Reading the interface between a nanobody and Pcf11

The target is the CID domain of human Pcf11, a pre-mRNA cleavage complex 2 protein: AREDACRDYQSSLEDLTFNSKPHINMLTILAEENLPFAKEIVSLIEAQTAKAPSSEKLPVMYLMDSIVKNVGREYLTAFTKNLVATFICVFEKVDENTRKSLFKLRSTWDEIFPLKKLYALDVRVNSLD

The starting binder is a nanobody of 118 residues: EVQLVESGGGLVQAGGSLRLSCAASGFTVSKYIMGWYRQAPGKQRVVVASISNYGSTYYPDSVKGRFTISRDNAKNTVYLQMNSLKPEDTAVYYCAKWADYGGARRHWGQGTQVTVSS

Predicted complex (target, then binder):
Amino acid sequence: AREDACRDYQSSLEDLTFNSKPHINMLTILAEENLPFAKEIVSLIEAQTAKAPSSEKLPVMYLMDSIVKNVGREYLTAFTKNLVATFICVFEKVDENTRKSLFKLRSTWDEIFPLKKLYALDVRVNSLD
Amino acid sequence: EVQLVESGGGLVQAGGSLRLSCAASGFTVSKYIMGWYRQAPGKQRVVVASISNYGSTYYPDSVKGRFTISRDNAKNTVYLQMNSLKPEDTAVYYCAKWADYGGARRHWGQGTQVTVSS
């Protein structure tokens, strides 16, 4: 069951190559259905942000956003752990227009992630920009 | 301003039915994923139904076949039809509007109590 759920999620996640509202919503629903496996699913998503081509990284960041906002719970805790590393890895590898989108995305997180994590994120982004 | 107002809760005997309504204002329900959630005393709030902006529905196994989510776009209202109710279904039921990716946070209604007596 766990292996099947993670395999199915990973397969669909790898097909998320652009900002598709239906696809992001479907993966968010699947994340909620598989709440007991939140740590594993977060690991899959974080790995995808790293391995996806630069043009396909933003959709995966939007998936993380959708999951933390619409499911929360164990997903919020798990994504928070590596938030800074994940964001910076993406930020370093994408073009200027995508960086603008990432700034806008960050601006929606003040009530979502712990303020200490967001402060650390902002310091790291400022040092790169 | 986003508002969600649930109604239709009450006391019902096991095996009975109830229909919950969620009247929405400040947004168009057909443009968002809408969901019904429940919270029993001392428990976390959990999803019992969702309907996508394209009409696809999801139900956890605990309610599948007994609960049906639907919407009336003309009335900007989402419904939860609950059949074959069990005492285990006793909870406060909440309507929610999902956040789009990159958008504002999920919004909740005030909740409506459903009590199923044996």

The site is mostly helical. One side runs from target N19 to E33 and includes the nonpolar I24 and I29, while the other holds target Y62, D65, K69 and N70, with R73 and E111 in nearby loops. The binder meets it with its framework and its loops CDR1, CDR2 and CDR3. Numbering is sequential along each chain and follows no antibody scheme.

All structures and binding effects here come from computation, and none is measured. Each round mutates the incumbent, the best binder so far, and is judged against it.

Problem 1. Binder Y101, in CDR3, rests against target N19, K21, I24 and Y62. What happens when Y101F removes its hydroxyl?

Solution. The predicted effect is negative. F101 keeps the same neighbours, but binder Q44 loses its hydrogen bond to target R73, and binder V47 leaves target E32. The hydroxyl may suit these partly polar surroundings, though the local contacts do not explain the result.

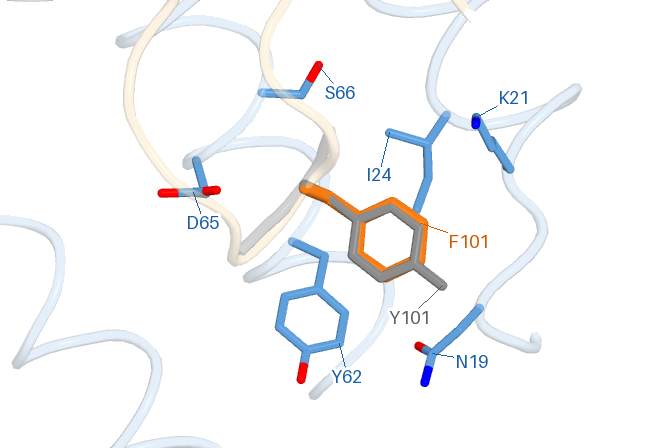
Y101F beside target N19, K21, I24 and Y62, with the old side chain gray, the new one orange and target residues blue. The close-ups each come from a single predicted structure, whose polar contacts are dashed; the text goes by what most predictions agree on, which may be fewer bonds.

Problem 2. Binder W98, also in CDR3, lies across target T28, I29 and N70. How does the smaller ring of W98Y compare?

Solution. The predicted effect is neutral, so the incumbent stays. Y98 keeps target N70 and trades T28 and I29 for a hydrogen bond to E32. Binder Y37 and N53 also gain hydrogen bonds, to target E32 and N25 respectively, which may offset the lost packing.

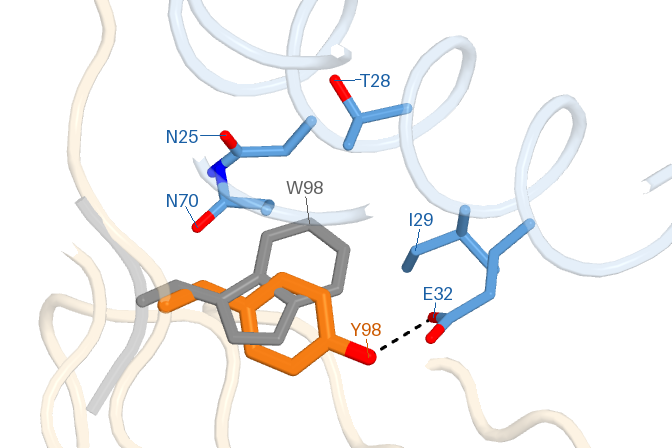
W98Y among target T28, I29, E32 and N70.

Problem 3. W98N puts a short amide where the binder's tryptophan spans target T28, I29 and N70. What follows?

Solution. The predicted effect is strongly negative. The model cannot place this binder reliably, so there are no new contacts to read. Asparagine is probably too small to bridge the two sides of the site.

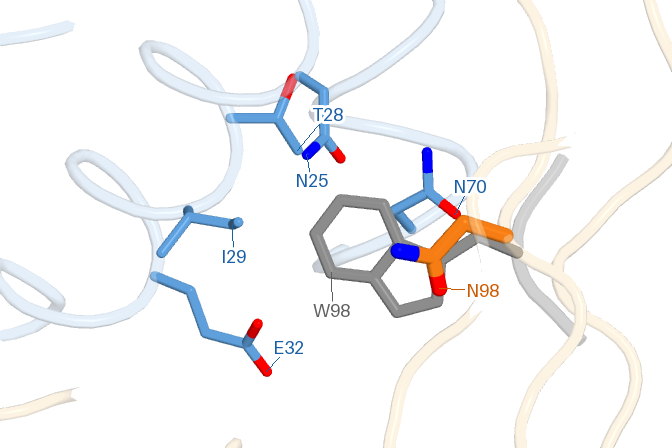
W98N with target T28, I29 and N70.

Problem 4. In CDR2, binder S50 grazes target I29, binder S52 has no stable partner, and binder Y58 leans on target I29 and E33. What do S50W, S52R and Y58H do together?

Solution. Their predicted effect is positive, and all three enter the incumbent. W50 lies against target E32, R52 reaches target I29, and H58 both touches and hydrogen-bonds to target E33. Fuller coverage of this helix may explain the gain, but the round cannot credit any single mutation.

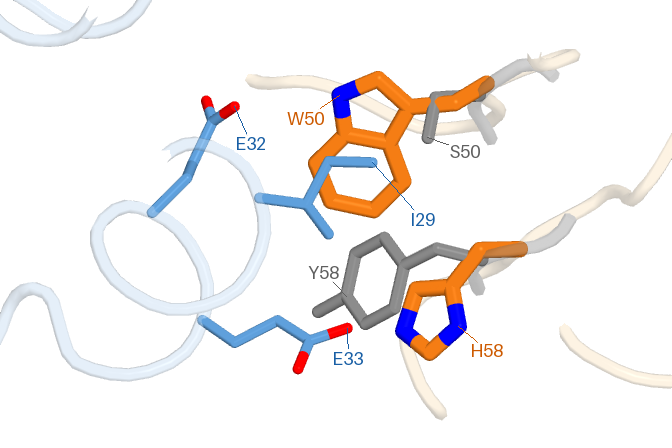
Y58H and S50W beside target I29, E32 and E33.

Problem 5. Binder I33, in CDR1, sits against target N25. What does the extra bulk of I33Y bring?

Solution. It brings a negative predicted effect. Y33 touches target I29 as well as N25, but binder W50 loses its packing against target E32. The ring may crowd its neighbours along the helix, so a contact gained here can cost one elsewhere.

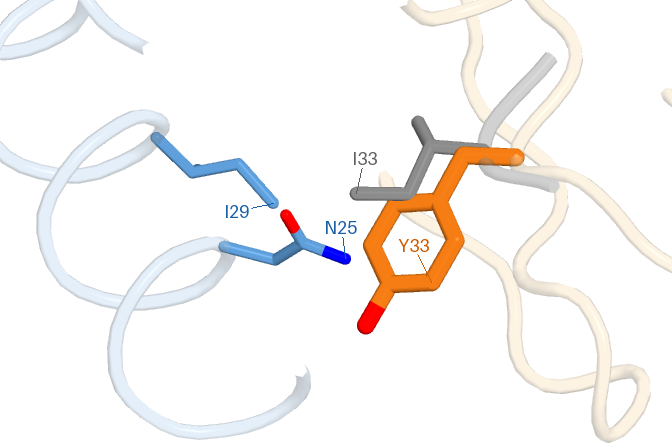
I33Y next to target N25 and I29.

Problem 6. Binder W50 touches target E32, and binder W98 covers target T28, I29 and N70. In CDR3, binder R106 lies against target N70 and hydrogen-bonds to its backbone. How do W50S, W98R and R106K fare together?

Solution. A large negative effect is predicted, and no dependable bound arrangement emerges. Given round 3, replacing the ring at binder position 98 with a flexible, charged chain is a plausible cause, although the mutations are not separated here.

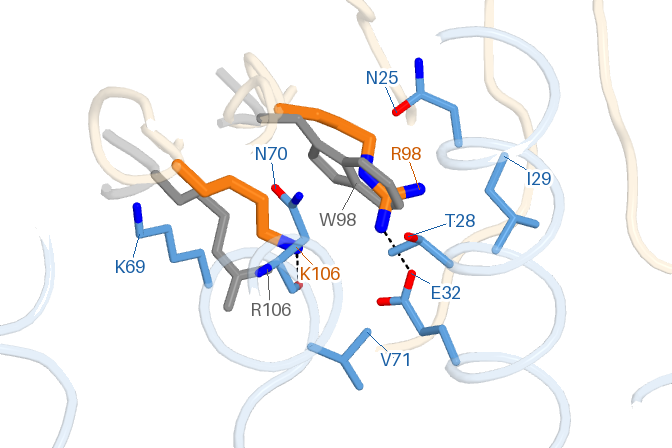
W98R and R106K with target T28, I29, K69 and N70.

Problem 7. With the revised CDR2 in place, binder W98 still meets target T28, I29 and N70. What does W98N do in this setting?

Solution. Again the predicted effect is strongly negative, and the binder's placement is uncertain. The CDR2 changes apparently cannot make up for losing a broad ring here.

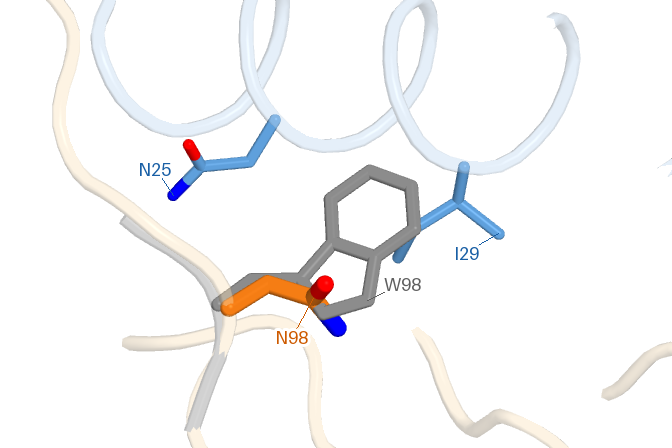
W98N near target N25 and I29, with the old binder laid onto the new pose.

Problem 8. Binder Y54, in CDR2, rests on target P22. What comes of removing its side chain with Y54G?

Solution. The predicted effect is slightly positive, and G54 is carried forward. It makes no lasting contact with the target, so contacts do not account for the gain. Glycine may let the loop bend more comfortably.

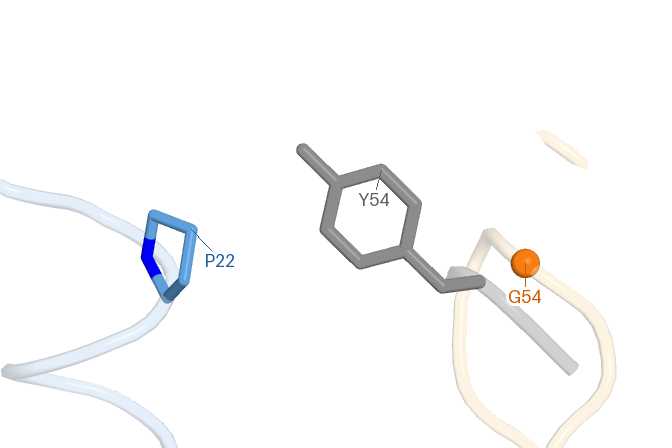
Y54G beside target P22.

Problem 9. Binder R52 now only brushes target M26 and I29. How does R52L change things?

Solution. The effect is predicted to be positive, and L52 joins the incumbent. It settles against target I29, and binder W50 gains a hydrogen bond to target E32, although binder W98 loses contact with target N25. A compact nonpolar side chain probably suits this greasy patch better than a long charged one.

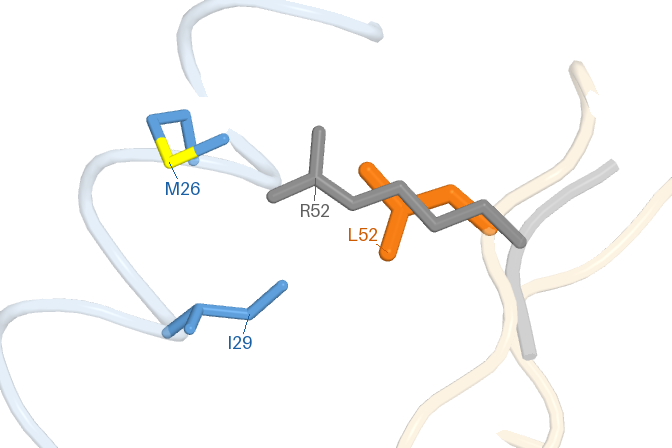
R52L facing target M26 and I29.

Problem 10. Binder G102, in CDR3, hydrogen-bonds through its backbone to target D65. What does adding an acid with G102E do?

Solution. The prediction is essentially unchanged, and glycine stays. E102 forms a salt bridge with target K104 in place of the old bond, while binder Y101 loses target N19, K21 and I24. The charge pair and new backbone bonds to target K69 seem only to balance those losses.

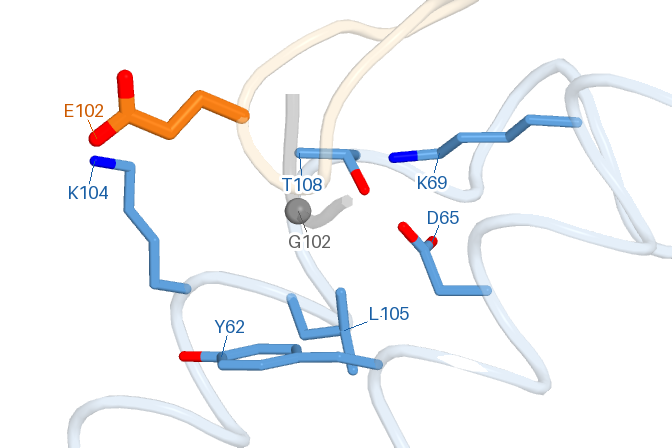
G102E among target Y62, D65, K69 and K104.

Problem 11. Binder I33 touches target N25, and binder H58 now skims target M26 and I29. In CDR3, binder A99 meets target K69 and bonds through its backbone to target N70. What results from I33L, H58L and A99L?

Solution. Together they have a negative predicted effect. L99 keeps alanine's contacts, and L33 and L58 both reach target I29, but binder L52 loses it. Binder R105 also loses its salt bridge to target E111. The leucines may compete for one small patch, though none can be blamed individually.

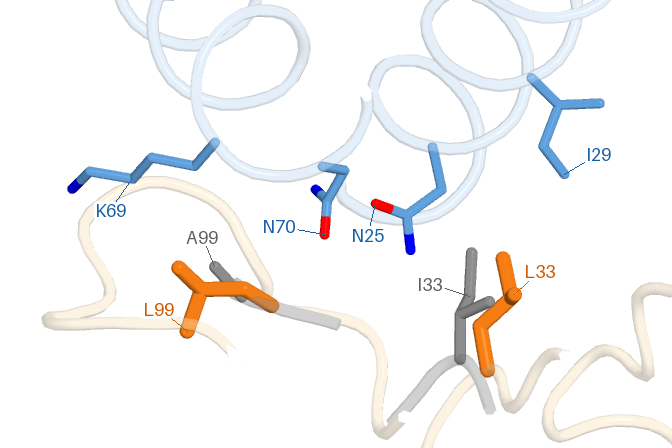
A99L and I33L with target N25, I29, K69 and N70.

Problem 12. Binder W50 covers target I29, E32 and E33, with a hydrogen bond to E32. Binder N53, in CDR2, grazes target K21 and N25, and binder W98 spans target T28, I29 and N70. What is the sum of W50S, N53S and W98Y?

Solution. The net predicted effect is neutral, and the incumbent stands. S50 hardly reaches target I29, and S53 has no regular partner. Y98 touches target I29 and N70, and both it and binder Y37 hydrogen-bond to target E32, perhaps replacing what binder W50 supplied.

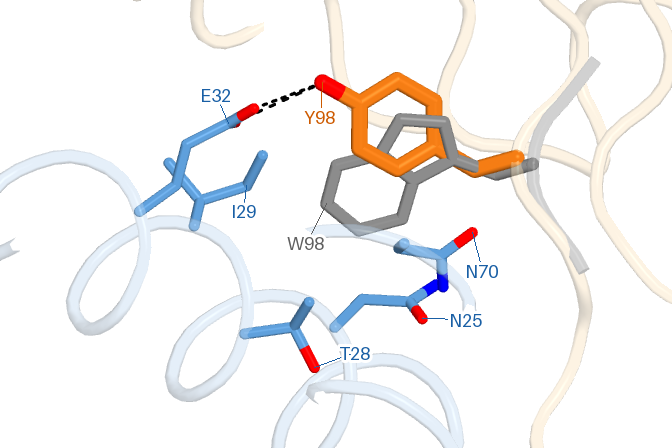
W98Y beside target I29, E32 and N70.

Problem 13. What if W98Y comes alone, replacing the ring on target T28, I29 and N70 while binder W50 and N53 remain?

Solution. This time the predicted effect is negative. Y98 bonds to target E32 and keeps N70 but loses T28 and I29, and binder R105 parts from target E111. Tyrosine is tolerated in rounds 2 and 12, both with binder S50, so its bond to target E32 may be worth less when W50 already engages that residue.

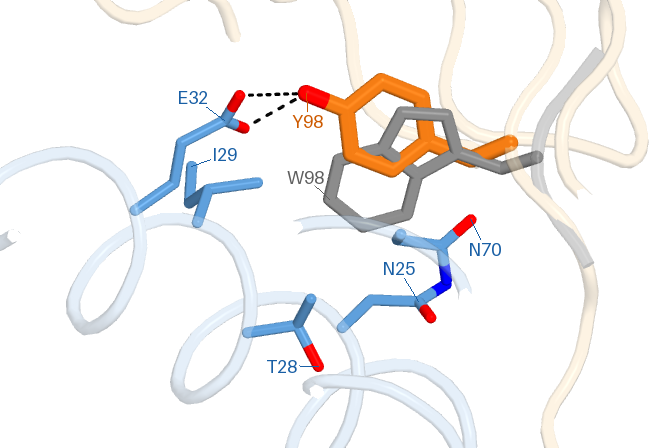
W98Y with target T28, I29, E32 and N70.

Problem 14. Binder D100, in CDR3, forms a salt bridge with target K21. Does lengthening it through D100E matter?

Solution. Little change is predicted, and D100 stays. E100 keeps the bridge and adds packing against target K21, while binder Y101 loses target N19. Either acid appears able to reach the flexible lysine.

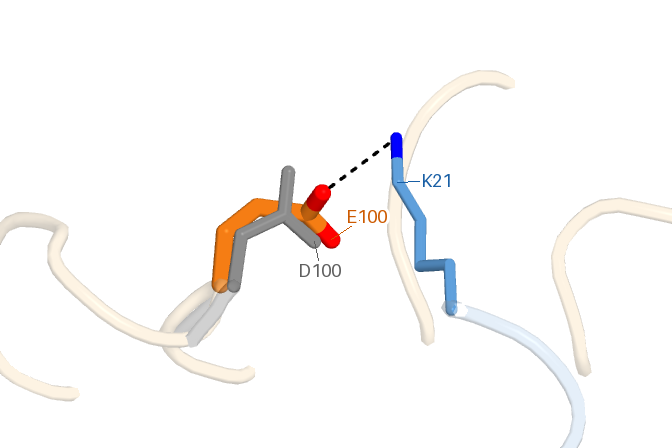
D100E next to target K21.

Problem 15. Binder R106 lies along target N70 and hydrogen-bonds to the backbone of target K69 and N70. How does the uncharged R106Q compare?

Solution. Its predicted effect is negative. Q106 touches target K69 and hydrogen-bonds to N70, but arginine's backbone bonds are gone, as is the bond from binder W50 to target E32. Despite new contacts elsewhere, an amide seems a poorer partner for backbone carbonyls than arginine's charged tip.

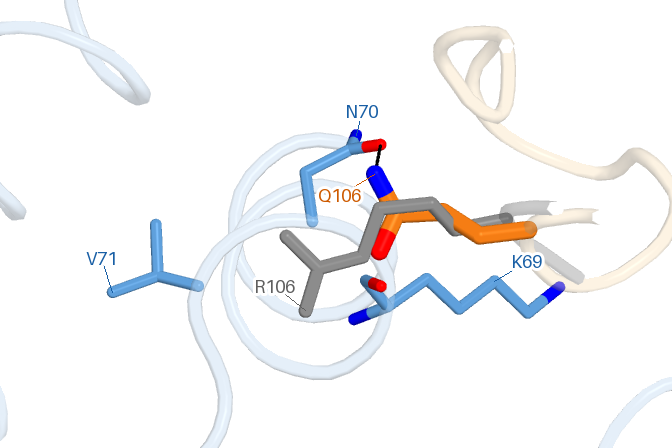
R106Q beside target K69, N70 and V71.

Problem 16. Binder W50 lies over target I29, E32 and E33 and bonds to E32. What does W50S do on its own?

Solution. The predicted effect is about nil, so W50 remains. S50 makes only glancing contact with target I29 and E32. The tryptophan's contacts apparently add little in this incumbent, a reminder that a well-packed residue can be dispensable.

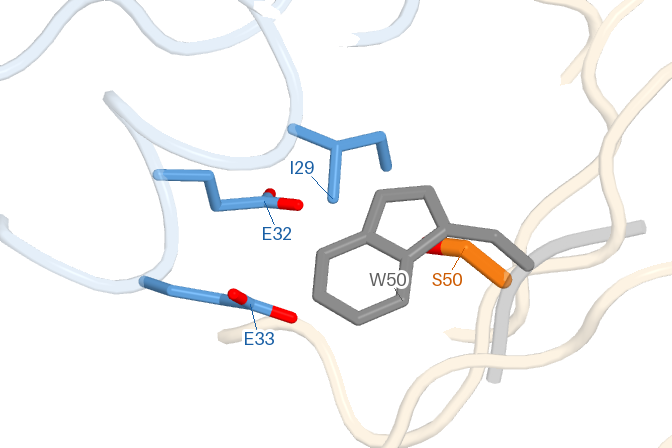
W50S with target I29, E32 and E33.

Problem 17. Binder N53 sits just within reach of target K21 and N25. What does the longer amide of N53Q do?

Solution. The mutation is predicted to be neutral and is not kept. Q53 hydrogen-bonds to target N25, while binder Y101 loses target N19. Such a bond may gain little because both amides could otherwise bond to water.

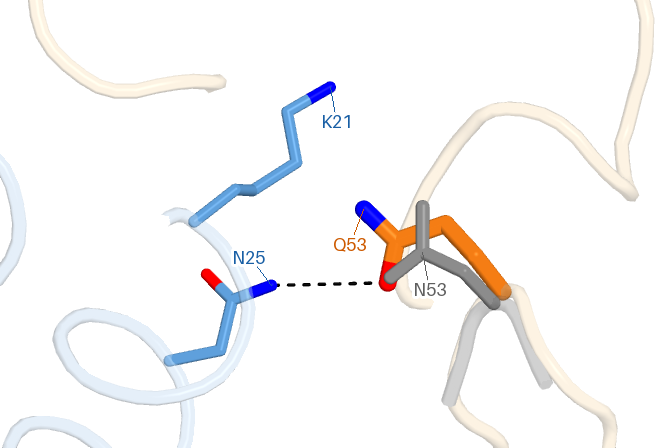
N53Q near target K21 and N25.

Problem 18. R106S shortens the binder side chain that bonds to the backbone of target K69 and N70. What is the outcome?

Solution. A negative effect is predicted. S106 still bonds to the backbone of target K69 but loses N70. As with glutamine, the likely shortfall is arginine's combination of reach, charge and hydrogen-bond donors.

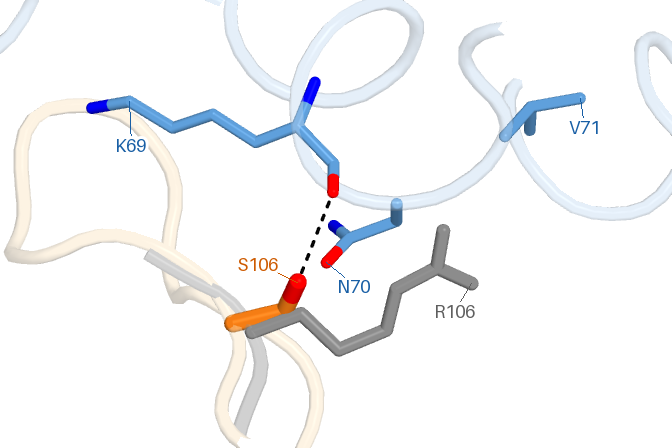
R106S beside target K69, N70 and V71.

The best design is the incumbent from round 9, which differs from the start by S50W, S52L, Y54G and Y58H. Its predicted binding is far better than the start's, and its interface is modelled with confidence.

Its sequence is: EVQLVESGGGLVQAGGSLRLSCAASGFTVSKYIMGWYRQAPGKQRVVVAWILNGGSTHYPDSVKGRFTISRDNAKNTVYLQMNSLKPEDTAVYYCAKWADYGGARRHWGQGTQVTVSS

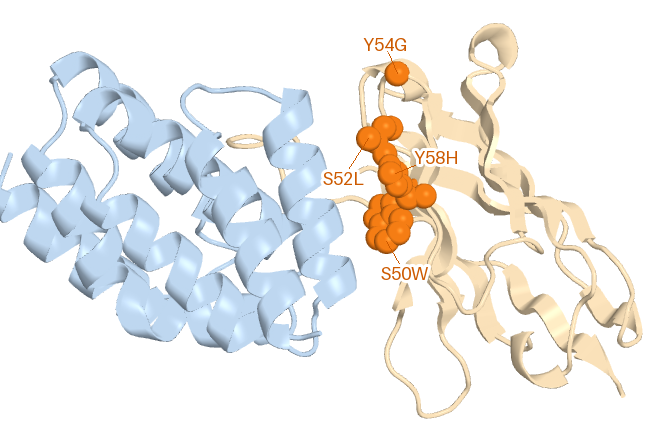
The whole final complex, with the target pale blue, the binder pale orange and side chains that differ from the start as orange spheres.

The predictions favor a binder whose CDR3 spans both sides of the site. That means a broad aromatic at 98, most dependably tryptophan, across target T28, I29 and N70, tyrosine over phenylalanine at 101, and arginine at 106 for the backbone of target K69 and N70. Either acid at binder position 100 pairs with target K21. Binder R105 and the backbone of binder A99, G102 and G103 supply further polar contacts.

In the binder's CDR2, the predictions favor leucine over arginine at 52, against target I29, and slightly prefer glycine at 54. Positions 50 and 53 tolerate the alternatives tried, and the contribution of H58 is never isolated. They argue against a small polar residue at binder position 98, glutamine or serine at 106, tyrosine at 33, and the combination of leucines at 33, 58 and 99.